The target is 2-amino-4-hydroxy-6-hydroxymethyldihydropteridine pyrophosphokinase from Bacteroidales.

Target sequence: MATAYINLGSNIGDRRSTIERAVAAIEADLGVSARRSQWVESEPWGFDSPNRFVNLGIAVDTDLEPIELLRRLQAVEKSIDPSSHRDAEGRYIDRVIDIDLIAVDHLVVDTPELTLPHPRMKERPFVMGPLLELCPDWL

Starting minibinder: SMTVSEKVAEIRRIVDGSPPEEWIDLIWLLFAYFLKQIRDPDDRQDLTDMVFELHGEFMRRLEAQ

Computed backbone of the complex, before any changes:
Amino acid sequence: MATAYINLGSNIGDRRSTIERAVAAIEADLGVSARRSQWVESEPWGFDSPNRFVNLGIAVDTDLEPIELLRRLQAVEKSIDPSSHRDAEGRYIDRVIDIDLIAVDHLVVDTPELTLPHPRMKERPFVMGPLLELCPDWL
Amino acid sequence: SMTVSEKVAEIRRIVDGSPPEEWIDLIWLLFAYFLKQIRDPDDRQDLTDMVFELHGEFMRRLEAQ
Repeated sequence: MATAYINLGSNIGDRRSTIERAVAAIEADLGVSARRSQWVESEPWGFDSPNRFVNLGIAVDTDLEPIELLRRLQAVEKSIDPSSHRDAEGRYIDRVIDIDLIAVDHLVVDTPELTLPHPRMKERPFVMGPLLELCPDWL
Repeated sequence: SMTVSEKVAEIRRIVDGSPPEEWIDLIWLLFAYFLKQIRDPDDRQDLTDMVFELHGEFMRRLEAQ
């Protein structure tokens, strides 16, 4: 049994409702209750968009191996947004939903498919804020 | 007991002796430490806003190097 920390983000449509649907789907798929951070709203980082992001961190207790957990999270993400990116050049654009696995306790994983803890988490306040709210002792 | 001036000088010495990536770690460790002490939701939000602003300032300085 380990605690997994997950970050969910959205910057288009009914952002909070979409994230709530994702959280409910994760809870149903894993058979768990998630602890939640407060909502974080921020301006887009690293690309141009008039749409602000909303992020939420959650913590879930699970016995799944980290790679299997990642696959379950990816399946939930796809179930909510089954289409790929919309149009234009295939460039990074607004996202209906983003689900990122941040950490599973303090496990270190370094494979082509999964890096834990998330390699850029400390550079992302919308990730670190929720994580430290859910687990102040994580560091 | 140390005066406020003496405490500031000690903190400055620690920061000056640290590489920039450790500054980011220090920001998050301090955030976590204070978050454990604060119960009021508005005060927790104020801390969060302050730390996010400080983090942004340090990231801009790192990019300028």

All structures and binding effects described here are model predictions, and none has been measured in an experiment.

The first mutant, K7M+D46E, is predicted to bind more weakly than the starting design. Neither K7, on the binder's first helix, nor D46, on its third, makes steady contact with the target, so contacts don't explain the drop. The mutant has no reliable pose, and the starting design remains the parent on which the next substitutions are made.

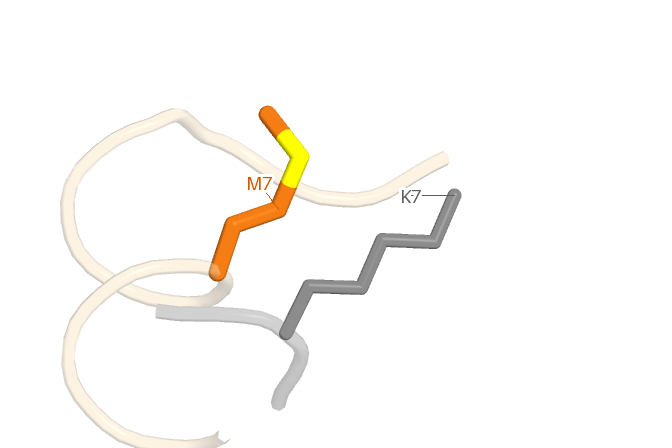
K7M overlaid on the parent's pose, with the old side chain in gray and the new one in orange; target residues, blue in close-ups, are too distant to appear. Here and below, any dashes link polar atoms that lie close in one sampled model; the text goes by what most predictions agree on, which may be fewer bonds.

I24Y+D25E+K36E, all on helix 2, is predicted to diminish binding. In the parent, I24 rests against the target's K122 and D25 forms a salt bridge with it, while K36 lies against the target's P136 and pairs with D137. The mutant's placement is uncertain. Putting a glutamate beside D137 may turn attraction into repulsion, though the other substitutions could also contribute.

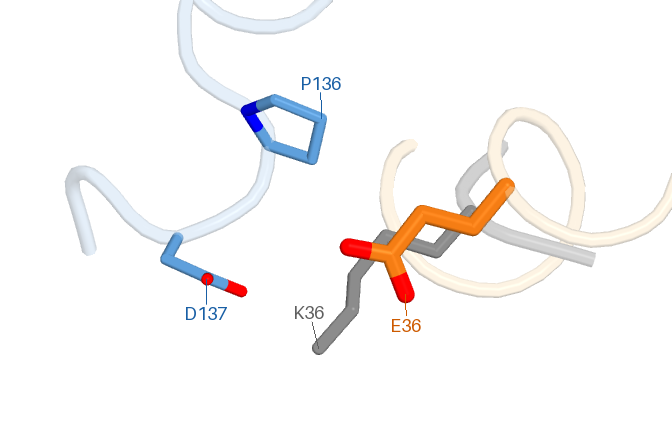
K36E with the target's P136 and D137.

With W28V+A32W, predicted affinity is lower. The binder's W28, on helix 2, hydrogen bonds to the backbone of the target's K122 and nestles against K122, P125, M128 and L132. A32, a turn away, also touches L132. No dependable pose emerges, but valine can supply neither the broad ring nor its hydrogen bond, and a tryptophan at 32 apparently fails to compensate.

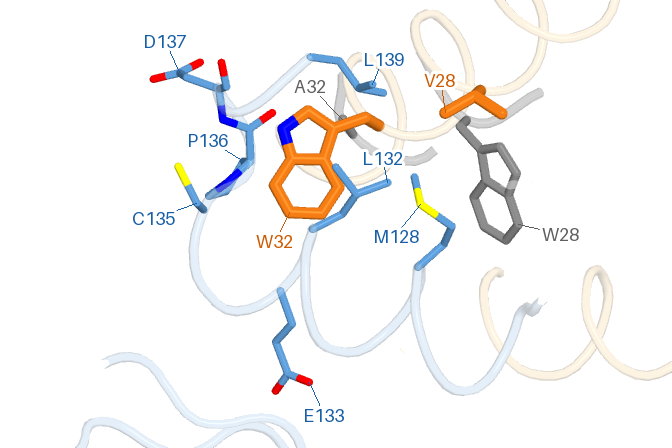
W28V+A32W overlaid on the parent's pose, near target residues including M128, L132, P136 and L139.

L29K+F31Y+M59K is predicted to bind far more tightly and becomes the parent. On helix 2, K29 keeps leucine's contact with the target's L139, as lysine's long carbon stem allows. Y31 stays against the target's L132 but loses phenylalanine's contact with G129. On helix 3, M59 only leaned on the target's E123, whereas K59 hydrogen bonds to its backbone. A positive charge near that glutamate plausibly helps, but the gain belongs to the three substitutions together.

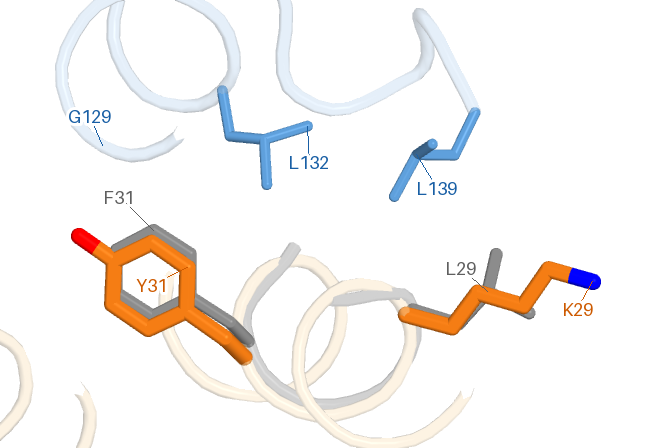
F31Y and L29K with the target's G129, L132 and L139.

The modelled interaction gets weaker with D25Q+K36R. Neutral Q25 trades the salt bridge to the target's K122 for a hydrogen bond. R36 still pairs with the target's D137 but no longer rests on P136. These losses may outweigh the contacts gained elsewhere, from the binder's Y31 to the target's G129 and from its F52 to the target's V40.

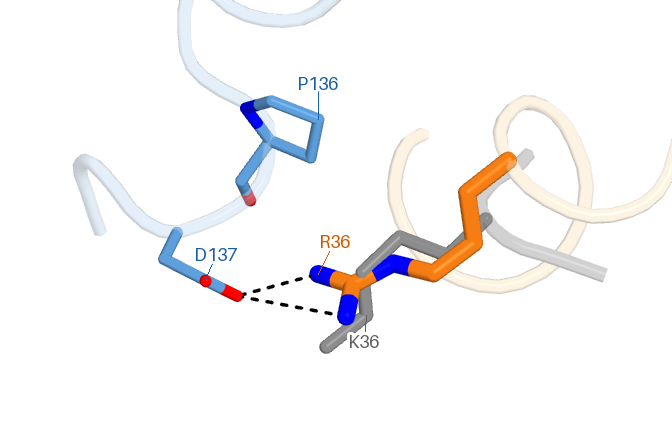
K36R with the target's P136 and D137.

A32G+Q45R is predicted to boost binding, and both substitutions are carried forward. G32, on helix 2, gives up alanine's contact with the target's L132 and just grazes P136. On helix 3, R45 only brushes the target's Q38, as glutamine did. The binder's K36 now also packs against the target's D137. Removing a methyl group might let the helix settle differently, but the contacts offer no clear explanation.

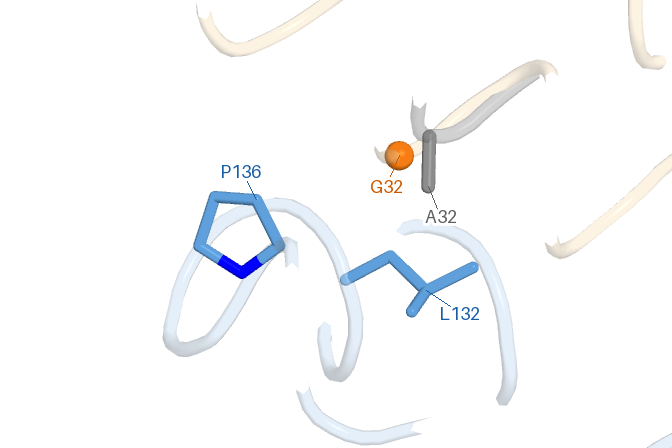
A32G with the target's L132 and P136.

H55Q+K59R, on helix 3, is predicted to bind more weakly. H55 hydrogen bonds to the backbone of the target's K122 and lies against E123 and P125, while Q55 retains only the P125 contact. Position 59 hardly reaches E123 in either this parent or the mutant. That makes the loss of histidine's flat ring and its contacts the likelier cause.

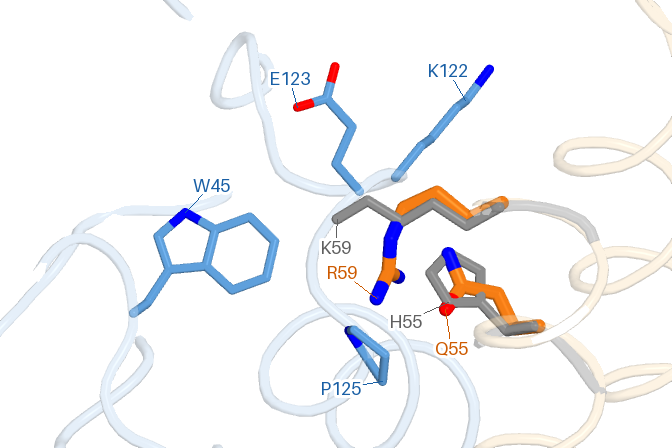
H55Q+K59R with the target's W45, K122, E123 and P125.

For W28V+R45H, predicted affinity is far lower, and the binder has no trustworthy pose. Its R45 had only a glancing contact with the target's Q38 to lose. W28, by contrast, covers the largely hydrophobic patch of P125, M128 and L132 on the target. Both mutants carrying V28 have fared worse, which suggests that valine is too small for this site.

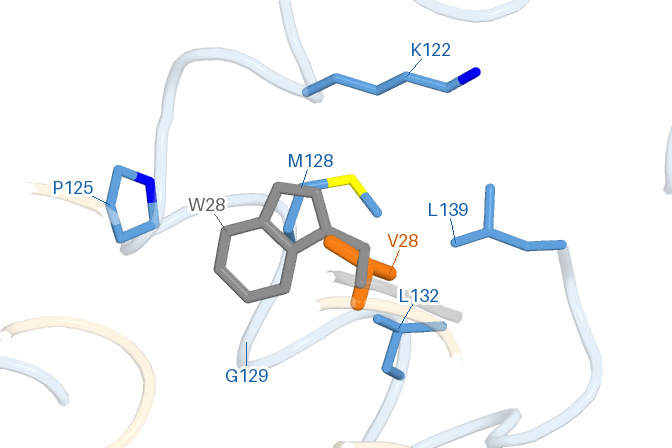
W28V overlaid on the parent's pose, near target residues including K122, P125, M128 and L132.

W28F+L35E is predicted to be severely damaging, again leaving the pose unresolved. Phenylalanine is aromatic, but it is smaller than tryptophan and lacks the NH needed to bond to the target's K122 backbone. Further along helix 2, L35 rests against the target's E133, so a glutamate there would bring like charges together. Either substitution could account for the loss.

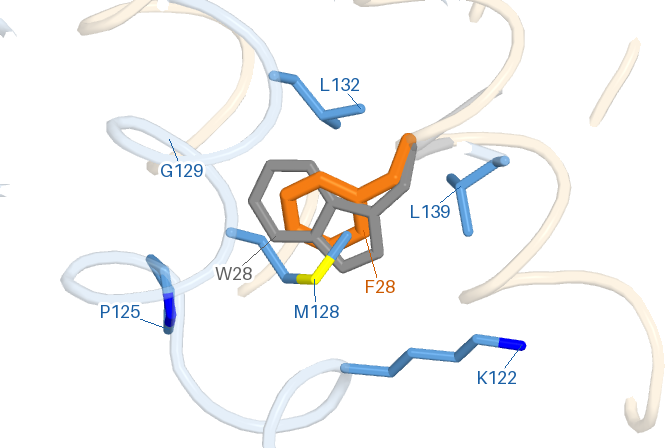
W28F overlaid on the parent's pose, near target residues including K122, P125, M128 and L132.

The modelled interaction gets stronger with K29R+H55F, which becomes the parent. R29 still lies against the target's L139 and adds a hydrogen bond to its backbone. F55 keeps histidine's packing against the target's E123 and P125 but cannot bond to the K122 backbone, and the binder's D25 loses some packing against K122. Ring contact with the proline may matter more at 55 than the hydrogen bond did.

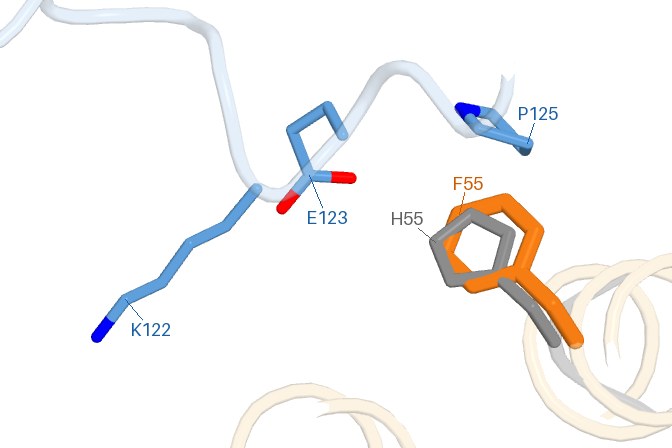
H55F with the target's K122, E123 and P125.

L35I+K59M is predicted to be tolerated, with affinity about unchanged, so the parent stays. I35 touches the target's P136 in place of E133. M59 loses the salt bridge that K59 makes with the target's E123 in this parent and finds no steady partner. Elsewhere, the binder's R44 gains a salt bridge to E133, while its K36 loses packing against D137. Gains and losses may roughly cancel.

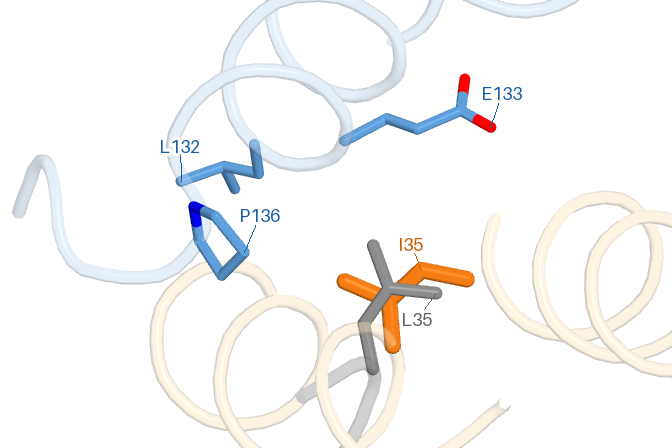
L35I with the target's L132, E133 and P136.

L35K+F55Y is predicted to diminish binding. K35 lies against the target's E133, as leucine did, but forms no salt bridge despite the opposite charges. Y55 preserves the packing against the target's E123 and P125 and adds a hydrogen bond to the E123 backbone. The contacts alone don't explain the decline, though polar groups can pay more for shedding water than they recover at an interface.

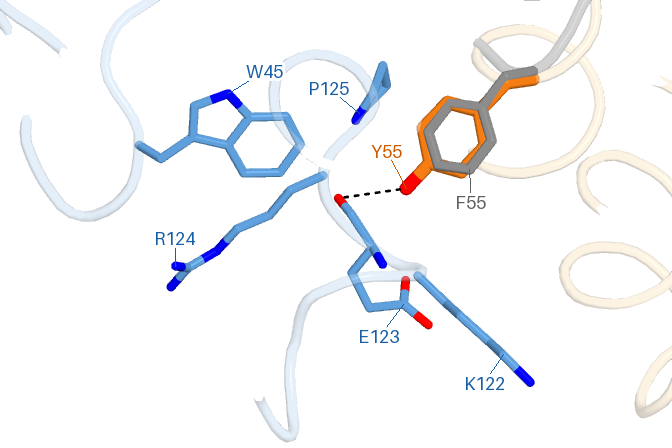
F55Y with target residues including K122, E123 and P125.

Y31K+F55Y is predicted to bind far more weakly, and its position on the target is uncertain. The parent's Y31 sets a ring against the target's L132, and F55 does the same against E123 and P125. Y55 was compatible with a defined pose in the previous mutant, so suspicion falls mainly on K31, which brings a flexible, charged side chain to a hydrophobic spot.

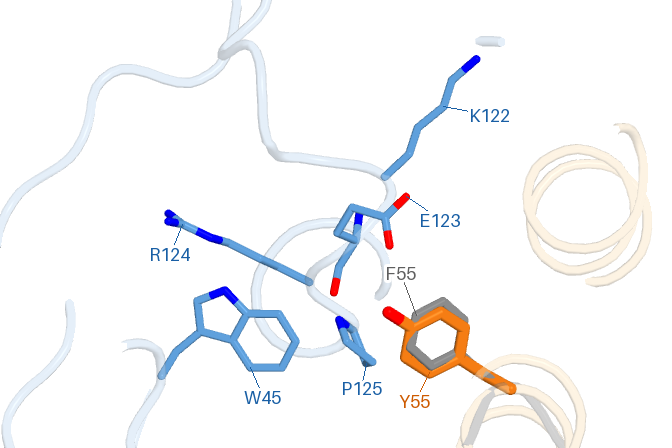
F55Y overlaid on the parent's pose, near target residues including K122, E123 and P125.

R29K+R45K leaves predicted affinity essentially the same, and the parent is retained. K29 still rests on the target's L139 but loses arginine's backbone hydrogen bond. K45 makes no steady contact, where R45 skimmed the target's Q38 and W39. Neither arginine seems essential, which hints that F55 contributed to the earlier gain from K29R+H55F.

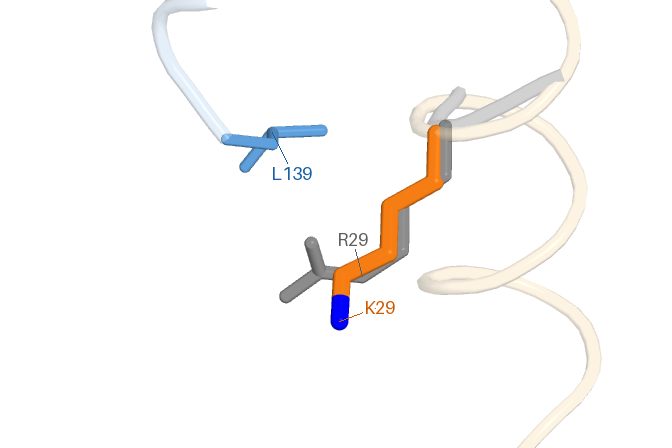
R29K with the target's L139.

With R29Y+F52R, the modelled interaction gets much weaker and no convincing pose remains. Tyrosine replaces the arginine that packs against and bonds to the target's L139. On helix 3, F52 sits against the target's V40, P125 and G129, a nonpolar surface poorly suited to arginine's charge. That mismatch is a likely cause, although Y29 may share responsibility.

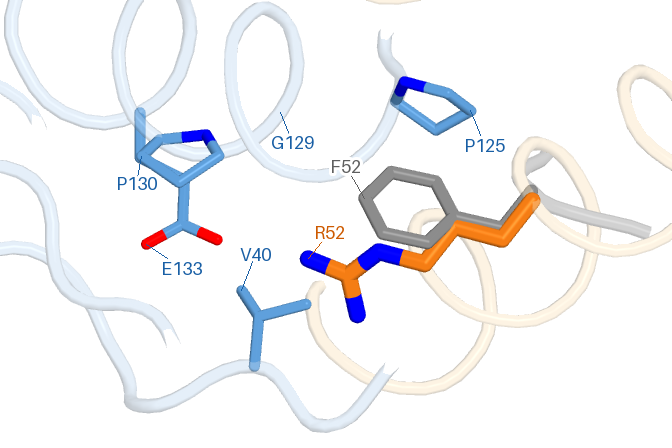
F52R with target residues including V40, P125 and G129.

Y31R+F52K is predicted to be highly damaging, and the binder again cannot be placed reliably. The substitutions remove the ring against the target's L132 and the ring against V40, P125 and G129, putting positive charges in both places. Every mutant with a charge at 31 or 52 has fared far worse, consistent with both sites needing hydrophobic cover.

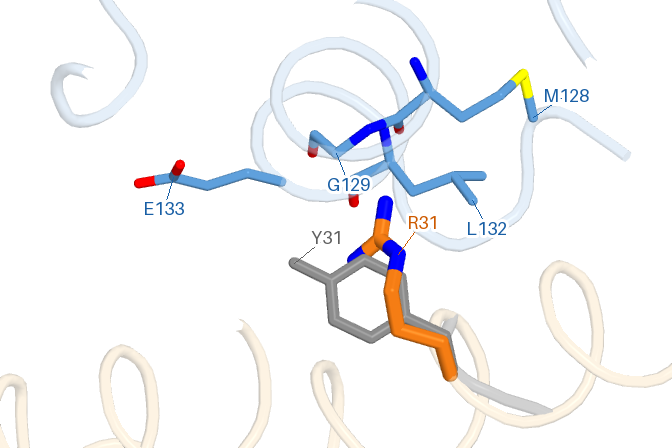
Y31R overlaid on the parent's pose, near the target's M128, G129, L132 and E133.

The best design overall is the parent established by K29R+H55F. It differs from the start by L29R+F31Y+A32G+Q45R+H55F+M59K, has a confidently modelled interface, and is predicted to bind far more tightly than the starting design.

Final minibinder: SMTVSEKVAEIRRIVDGSPPEEWIDLIWRLYGYFLKQIRDPDDRRDLTDMVFELFGEFKRRLEAQ

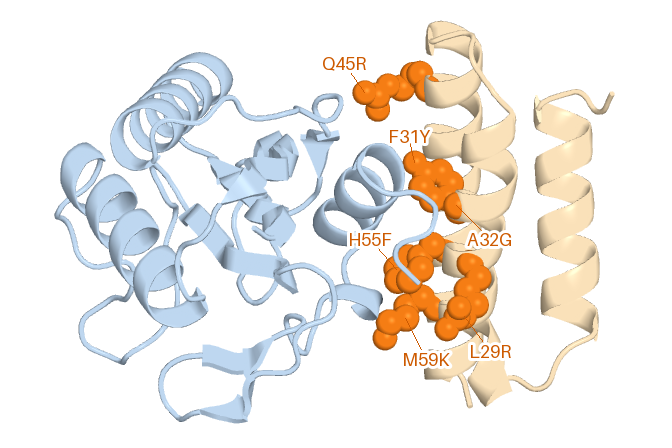
The whole final complex, with the target in pale blue, the binder in pale orange and the side chains that differ from the start as orange spheres.

The predictions favor an aromatic core, supplied by the binder's second and third helices, against the target's helical stretch from K122 to E133. W28 covers P125, M128 and L132 while bonding to the K122 backbone. Y31 meets L132, F52 covers V40, P125 and G129, and F55 rests on E123 and P125.

Around that core, they favor complementary charges: the binder's D25 for the target's K122, K36 for D137, and K59 for E123, though the last appears replaceable. Arginine or lysine suits position 29 beside the target's L139. Nonpolar side chains serve at 24 and 35, and the best design has glycine at 32 and arginine at 45, both with little direct contact.

Since substitutions were always tested in combination, the warnings are inferences. The predictions argue against shrinking W28, placing charges at 31, 35 or 52, reversing the charge at 36, and putting glutamine or tyrosine at 55. At this site, an extra hydrogen bond appears to count for less than keeping the target's hydrophobic patch well covered.